Target, a bacterial YecA family protein (possibly a single domain of it): MNQLTDRQAFEAMVLFLEQFYDRTQSDDIAGLLSDLMIAADNQTADPAAWQDWLCCIEKVSPANIPASRQ

Starting design, a 93-residue minibinder: SLKEQYKTSAARRELIKRIREEIESGRARADSPIDLPVYEAHKAVSALLDKVDDDKASEAQQDDILDAYDDLQAAKKVQLKAYKEARRLGLLQ

Backbone model:
């Protein structure tokens, strides 16, 4: 199946940012990544980060994209 | 350090406004040893911010806030390394 769950998309985004951090050693990216780490209870280290992610998913969902321009 | 990057009181005052927005929008957790240093550093920044209006902070208060925020950013780098090591060892499942 080619579709990702919200959790899988989040994990992919974190891997992308980790690869970027490995190349750049940007302190800003390190701070972001620390907030996005998944703890043993399957929650982000900053619980607000998961809620922010869900809001982003909603904003790019096909149901929220106006069809009048396609 | 932030004190070296932001040398004027006006520049520091504007940075502190942005720091306040970050601290108020984020949530720190204290559920494990990996989380605790960031939790304590976050609370330390928050406590200093609670004592001042951003427009009225003295030079000493500005210095303390910027030092505490530097400590928070350093704690986050340590937390990141700790999470990545725990993940490598299979301890986050």
């Amino acid at each position: 199946m080619n579709q990702l769950t919200d959790r899988q998309a989040f994990e992919a985004m974190v891997l992308f940012l980790e690869q970027f951090y490995d190349r750049t050693q940007s302190d800003d990216i390190a701070g972001l990544l620390s907030d996005l780490m998944i703890a043993a209870d399957n929650q982000t280290a900053d619980p607000a980060a998961w809620q922010d992610w869900l809001c982003c998913i909603e904003k790019v969902s096909p149901a929220n994209i106006p069809a009048s321009r396609q | 350090s932030l004190k070296e990057q932001y040398k004027t009181s006006a520049a520091r005052r504007e940075l502190i406004k942005r720091i306040r927005e970050e601290i108020e929008s984020g949530r720190a957790r204290a559920d494990s040893p990996i989380d605790l240093p960031v939790y304590e550093a976050h609370k330390a920044v928050s406590a200093l911010l609670d004592k001042v209006d951003d427009d009225k902070a003295s030079e000493a208060q500005q210095d303390d806030i910027l030092d505490a925020y530097d400590d928070l950013q350093a704690a986050k780098k340590v937390q990141l390394k700790a999470y990545k090591e725990a993940r490598r060892l299979g301890l986050l499942q």

The target site consists of helical surface and a loop running from M37 to D46. It includes acidic residues such as E18, D27, D28, D35, D41 and D52, and uncharged ones such as Y21, A30, L33, S34 and M37. The starting binder meets it with helix 3 and with the loop carrying its own R27 and R29.

All structures and outcomes here come from computational prediction, and real binding may differ. Each round compares one substitution in the binder with the reference, the best design so far.

## Round 1: position 25

S25, in binder helix 1, only grazes target A48. How is the S25->R variant predicted to bind compared with the reference?

Result: More tightly. R25 forms a salt bridge with target D52, probably because its long, positive side chain reaches an acid that serine cannot. The substitution is kept.

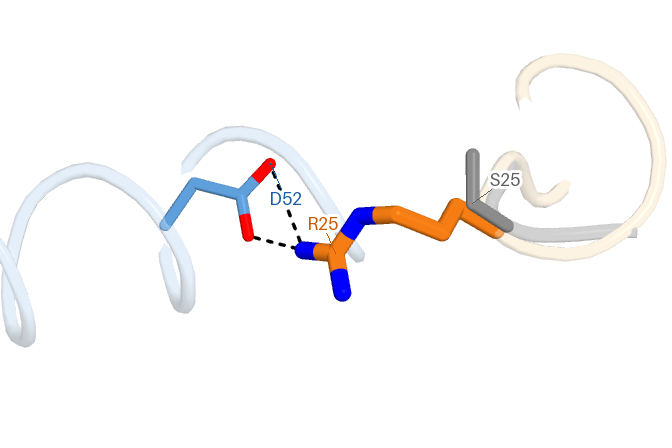
S25->R beside target D52, with the old side chain in gray, the new one in orange and the target in blue. These views use one predicted model apiece and draw its polar contacts as dashes; only those that persist from model to model count as bonds in the text.

## Round 2: position 83

Y83, in binder helix 3, rests against target M37, A39 and A45. True or false: Y83->W strengthens predicted binding.

Result: False; predicted binding is far weaker. The variant cannot be placed on the target with confidence, so its contacts are unknown. Tryptophan's double ring may be too bulky for this spot. Y83 stays.

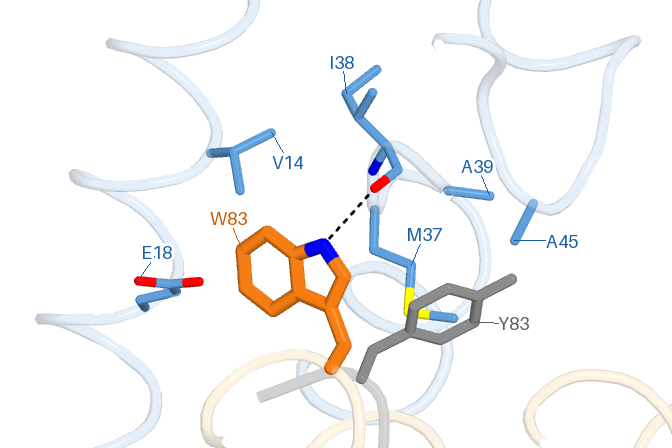
Y83->W with target V14, E18, M37, I38, A39 and A45.

## Round 3: position 73

Q73, in binder helix 3, makes only glancing contact with target G31. Is Q73->R predicted to strengthen or weaken binding?

Result: Predicted to strengthen it. R73 pairs with target D28, and this new salt bridge is the likely reason. Elsewhere, binder R27 now meets target A48 and binder Q79 meets target S34, while binder K76 loses a backbone hydrogen bond with S34. R73 joins the reference.

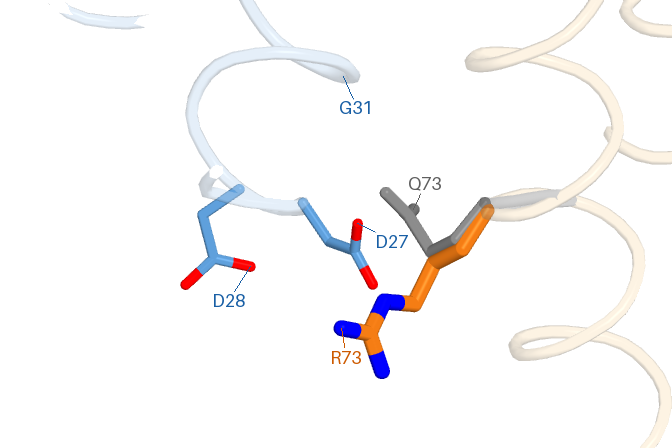
Q73->R with target D27, D28 and G31.

## Round 4: position 83

The ring of binder Y83 covers target M37, A39 and A45. How would you describe the expected impact of Y83->L on binding?

Result: Negative, most likely. L83 holds on to target M37 and A39 but loses A45. Binder L92 picks up target A39, and binder Q79 leaves target S34. With both leucine and tryptophan faring worse, tyrosine seems to have the size and shape this surface suits, and it stays.

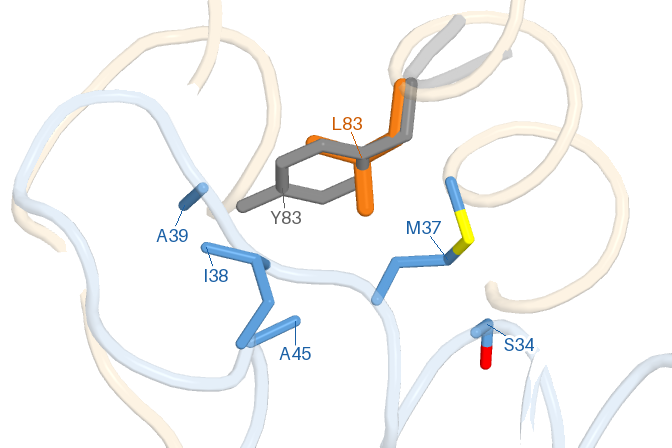
Y83->L with target S34, M37, I38, A39 and A45.

## Round 5: position 78

V78 lies in binder helix 3 but has no lasting contact with the target. Is the interaction likely to be reinforced by V78->K?

Result: No, it is predicted to be left as is. K78 finds no partner either, suggesting that extra positive charge does little without an acid in reach. The reference keeps V78.

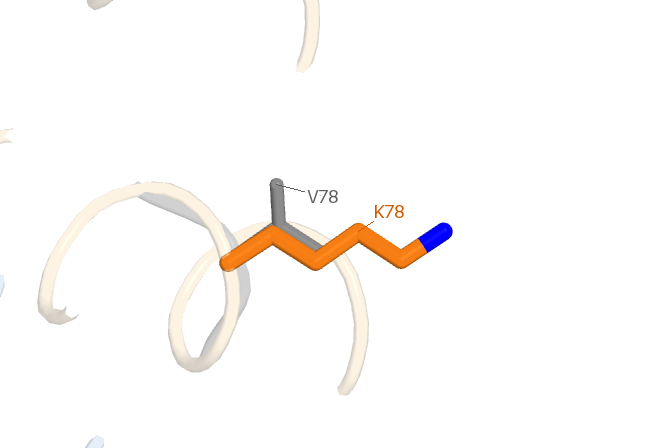
V78->K, with no target residue near enough to draw.

## Round 6: position 58

S58 sits in a binder loop and does not engage the target. How is the S58->T variant expected to bind compared with the reference?

Result: About as the reference does. T58 also stays out of the interface, so its extra methyl group presumably has nothing to act on. S58 remains.

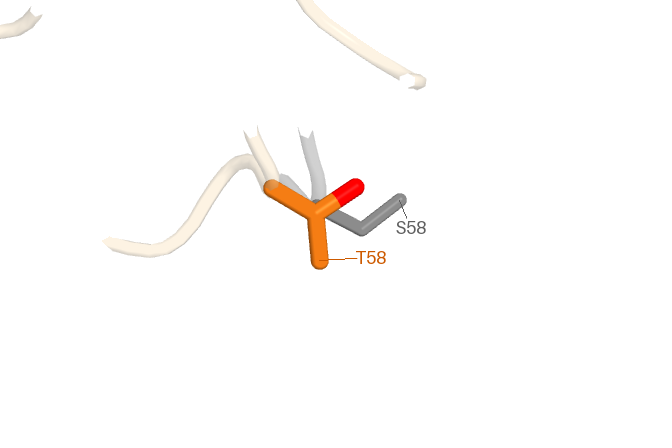
S58->T, with no target residue close enough to show.

## Round 7: position 29

Binder loop residue R29 forms a salt bridge with target D41, hydrogen-bonds to the backbone of T44 and lies against A45 and P47. True or false: R29->M strengthens modelled binding.

Result: False; modelled binding drops sharply. M29 makes no stable contact. Binder R27 also loses target D46 and A48, and binder R73 loses target D28. Methionine lacks arginine's charge and hydrogen-bond donors, which appear to anchor this loop and help seat the whole binder. R29 stays.

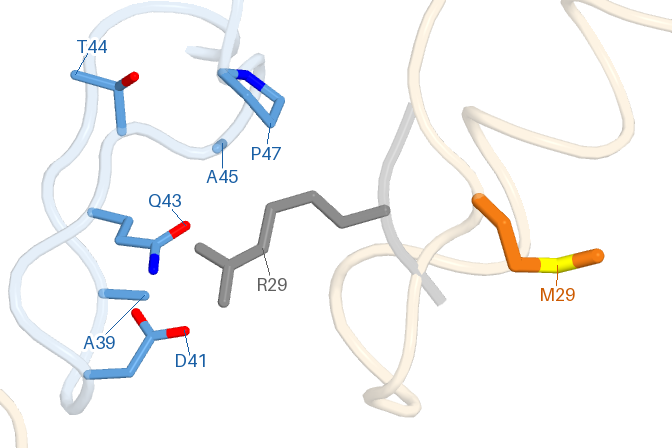
R29->M with target A39, D41, Q43, T44, A45 and P47.

## Round 8: position 80

L80, in binder helix 3, nestles among target Y21, A30, L33, S34 and M37. Is L80->N predicted to strengthen or weaken binding?

Result: Predicted to weaken it greatly. No reliable bound arrangement emerges. A short, polar amide is probably a poor replacement for leucine on this largely hydrophobic patch. L80 is retained.

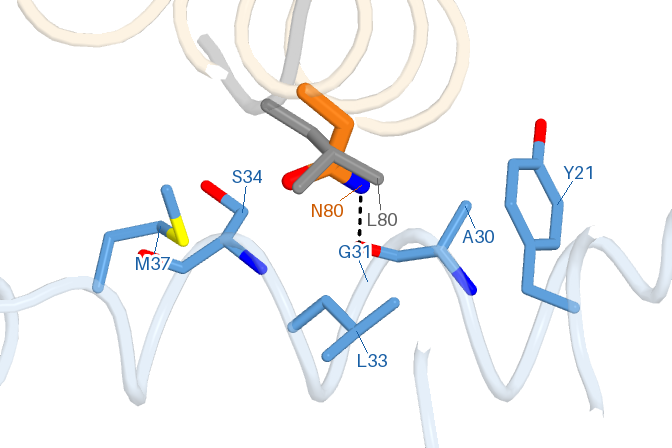
L80->N with target Y21, A30, G31, L33, S34 and M37.

## Round 9: position 87

R87, in binder helix 3, forms a salt bridge with target E18. What is the expected impact of R87->I on binding?

Result: Negligible, most likely. I87 has no steady partner and binder R27 slips off target A48, but binder K84 takes over the bridge to target E18, which may offset the loss. The reference keeps R87.

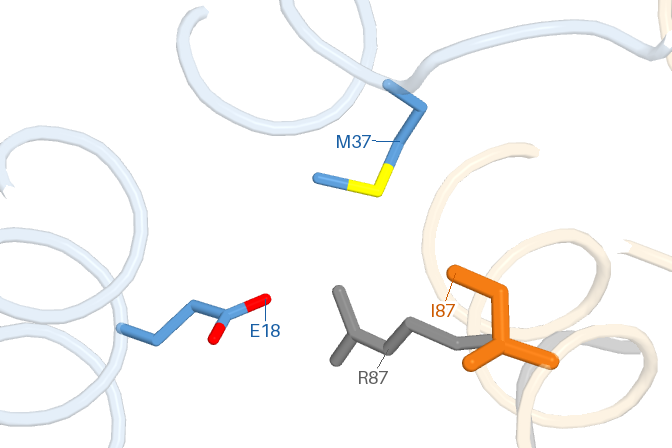
R87->I with target E18 and M37.

## Round 10: position 80

Binder L80 occupies the patch formed by target Y21, A30, L33, S34 and M37. Is the interaction likely to be reinforced by L80->R?

Result: No, it is predicted to be undermined. R80 still touches target Y21, L33 and S34 and bridges to E18, but gives up A30 and M37. Among other shifts, binder K84 also pairs with target E18 and binder R29 leaves target P47. Arginine's long hydrocarbon stem and new salt bridge may partly compensate, making it less damaging than asparagine. L80 stays.

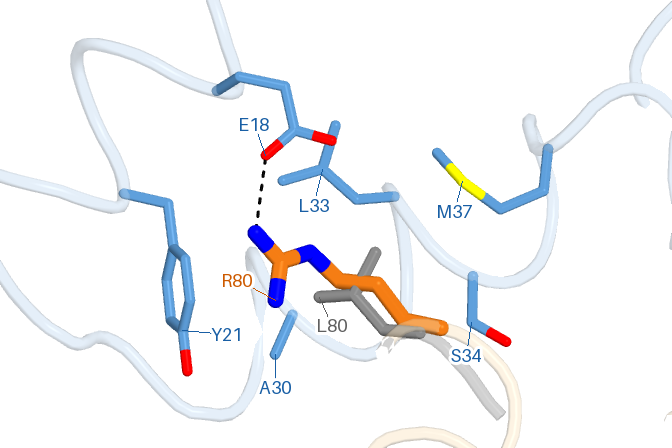
L80->R with target E18, Y21, A30, L33, S34 and M37.

## Round 11: position 25

Binder R25 pairs with target D52. How is the R25->S variant, which restores the starting residue, predicted to bind compared with the reference?

Result: More weakly. The salt bridge disappears and S25 merely brushes target A48. This mirrors round 1 and supports the idea that the charge pair contributes. R25 stays.

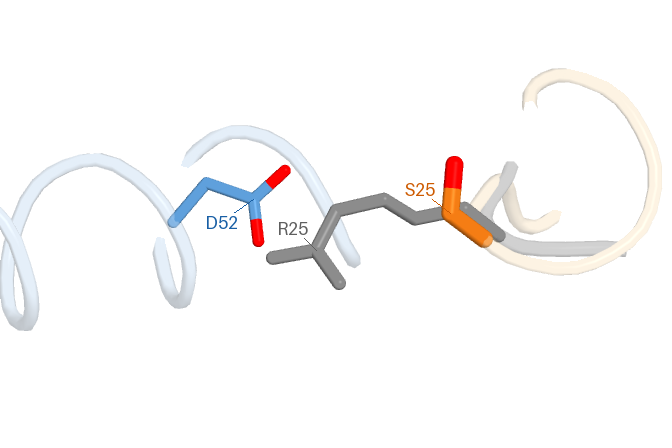
R25->S with target D52.

## Round 12: position 79

Q79, in binder helix 3, leans on target S34. True or false: Q79->R strengthens predicted binding.

Result: True, predicted binding improves greatly. R79 hydrogen-bonds to both the side chain and backbone of target S34, forms a salt bridge with D35 and lies against A45. Binder K76 regains its backbone hydrogen bond with target S34, and binder Y83 adds target I38. Arginine's broad guanidinium group seems able to serve neighbouring partners at once. R79 is carried forward.

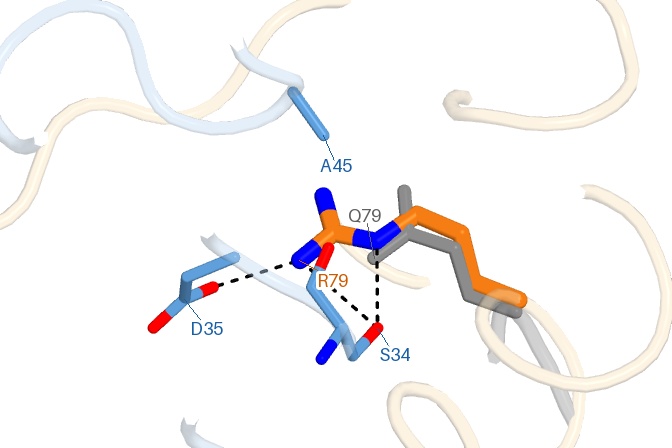
Q79->R with target S34, D35 and A45.

## Round 13: position 27

Binder loop residue R27 hydrogen-bonds through its backbone to target D46 and touches A48. Is R27->N predicted to strengthen or weaken binding?

Result: Neither; predicted binding stays about the same. N27 loses target A48 but keeps the bond to D46, which plausibly needs no particular side chain. Binder R29 loses its hydrogen bond to target T44, while binder R79 settles against target S34. The reference keeps R27.

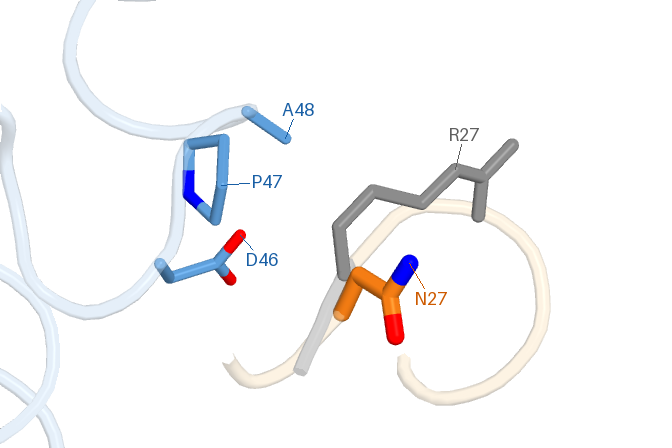
R27->N with target D46, P47 and A48.

## Round 14: position 79

Binder R79 engages target S34, D35 and A45. How would you describe the expected impact of R79->K on binding?

Result: Strongly negative, most likely. K79 keeps the bridge to target D35 and still touches S34 and bonds to its backbone, but loses the S34 side-chain bond and the A45 contact. The round 12 gains at binder K76 and Y83 vanish too. Since the charge is unchanged, arginine's shape and extra hydrogen-bond donors probably make the difference. R79 stays.

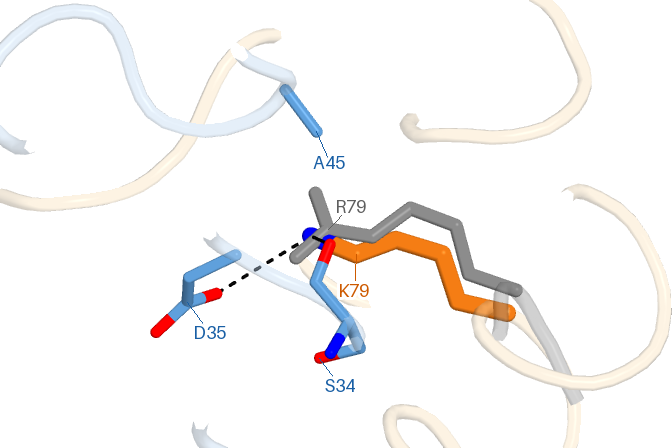
R79->K with target S34, D35 and A45.

## Round 15: position 80

Binder L80 contacts target Y21, A30, L33, S34 and M37. Is the interaction likely to be reinforced by L80->E?

Result: No, it is predicted to be badly undermined. E80 touches target L33 and S34, with a backbone hydrogen bond to the latter, but loses Y21, A30 and M37. Like asparagine and arginine, glutamate probably cannot match leucine's hydrophobic fit, and the acidic surroundings may also repel it. L80 remains.

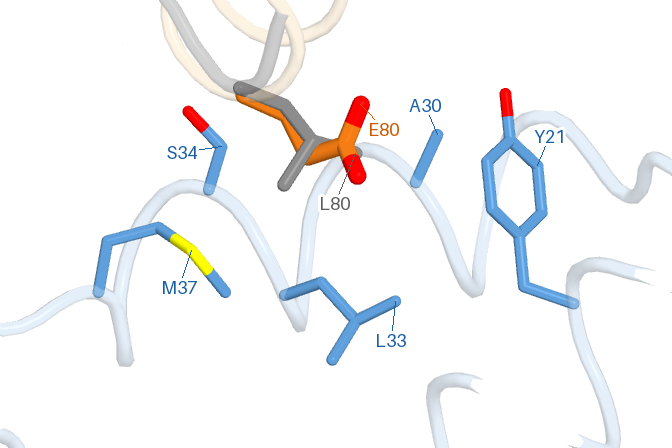
L80->E with target Y21, A30, L33, S34 and M37.

## Round 16: position 92

L92, in the loop at the binder's C-terminal end, touches target A40. How is the L92->K variant predicted to bind compared with the reference?

Result: Much as the reference does. K92 also rests on target A40, so lysine's hydrocarbon stem apparently serves as well as leucine here. The substitution is not kept.

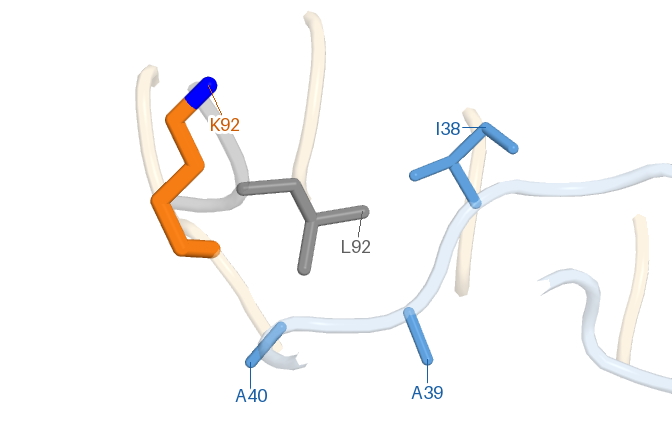
L92->K with target I38, A39 and A40.

## Round 17: position 76

K76, in binder helix 3, lies along target G31 and D35, with a salt bridge to D35 and a backbone hydrogen bond with S34. True or false: K76->N strengthens computed binding.

Result: False; computed binding gets weaker. N76 keeps target G31 and adds packing and a hydrogen bond with S34, but loses D35. Binder R29 loses its bond to target T44 and binder R73 its bridge to target D28, although binder K84 pairs with target D22. The new contacts apparently cannot replace lysine's reach and charge. K76 stays.

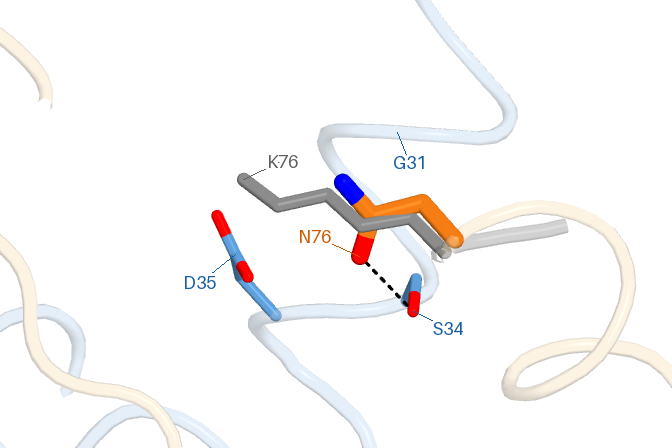
K76->N with target G31, S34 and D35.

## Round 18: position 10

A10, in binder helix 1, has no consistent contact with the target. Is A10->E predicted to strengthen or weaken binding?

Result: Neither; predicted binding is essentially unchanged. E10 also lies outside the interface, probably too far from the target's acids for its charge to matter. A10 remains.

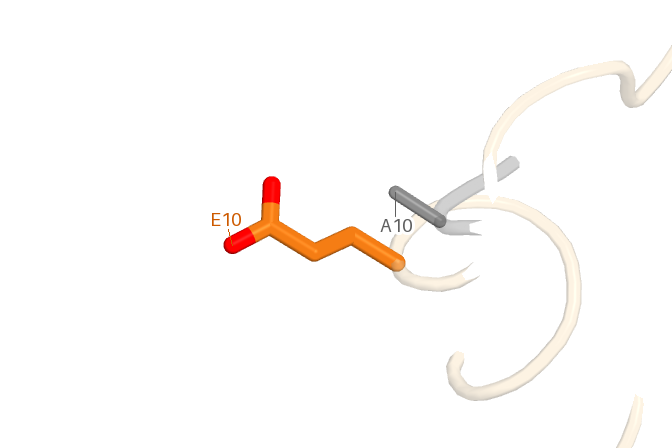
A10->E, with no target residue near enough to appear.

## Which design comes out best?

The best design carries S25->R + Q73->R + Q79->R. It is predicted to bind far better than the starting design, and its interface is modelled with confidence.

Final design: SLKEQYKTSAARRELIKRIREEIERGRARADSPIDLPVYEAHKAVSALLDKVDDDKASEAQQDDILDAYDDLRAAKKVRLKAYKEARRLGLLQ

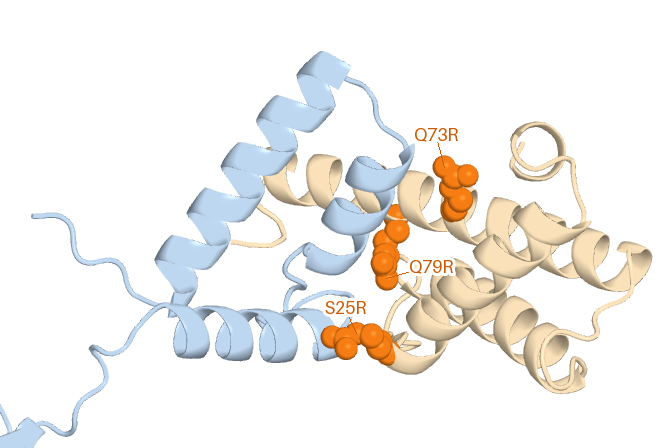
The whole final complex, with the target in pale blue, the binder in pale orange and the side chains from S25->R + Q73->R + Q79->R as orange spheres.

## What does this target want from a binder?

The predictions favor a closely fitted hydrophobic centre surrounded by positive side chains that reach specific target acids. At the centre, binder position 80 prefers leucine against target Y21, A30, L33 and M37, and position 83 prefers tyrosine over target M37, I38, A39 and A45.

Around it, they favor arginine at binder position 29, for target D41 and the adjoining loop, and at 79, for target S34 and D35, where even lysine falls far short. Arginines at binder positions 25 and 73 add salt bridges to target D52 and D28, and lysine at 76 pairs with target D35.

The changes to avoid are polar or charged residues at binder position 80, tryptophan or leucine at 83, and loss of the basic side chains at 25, 29, 76 or 79. Binder positions 27, 87 and 92 tolerate the substitutions tried, and those away from the interface, at 10, 58 and 78, bring no predicted gain.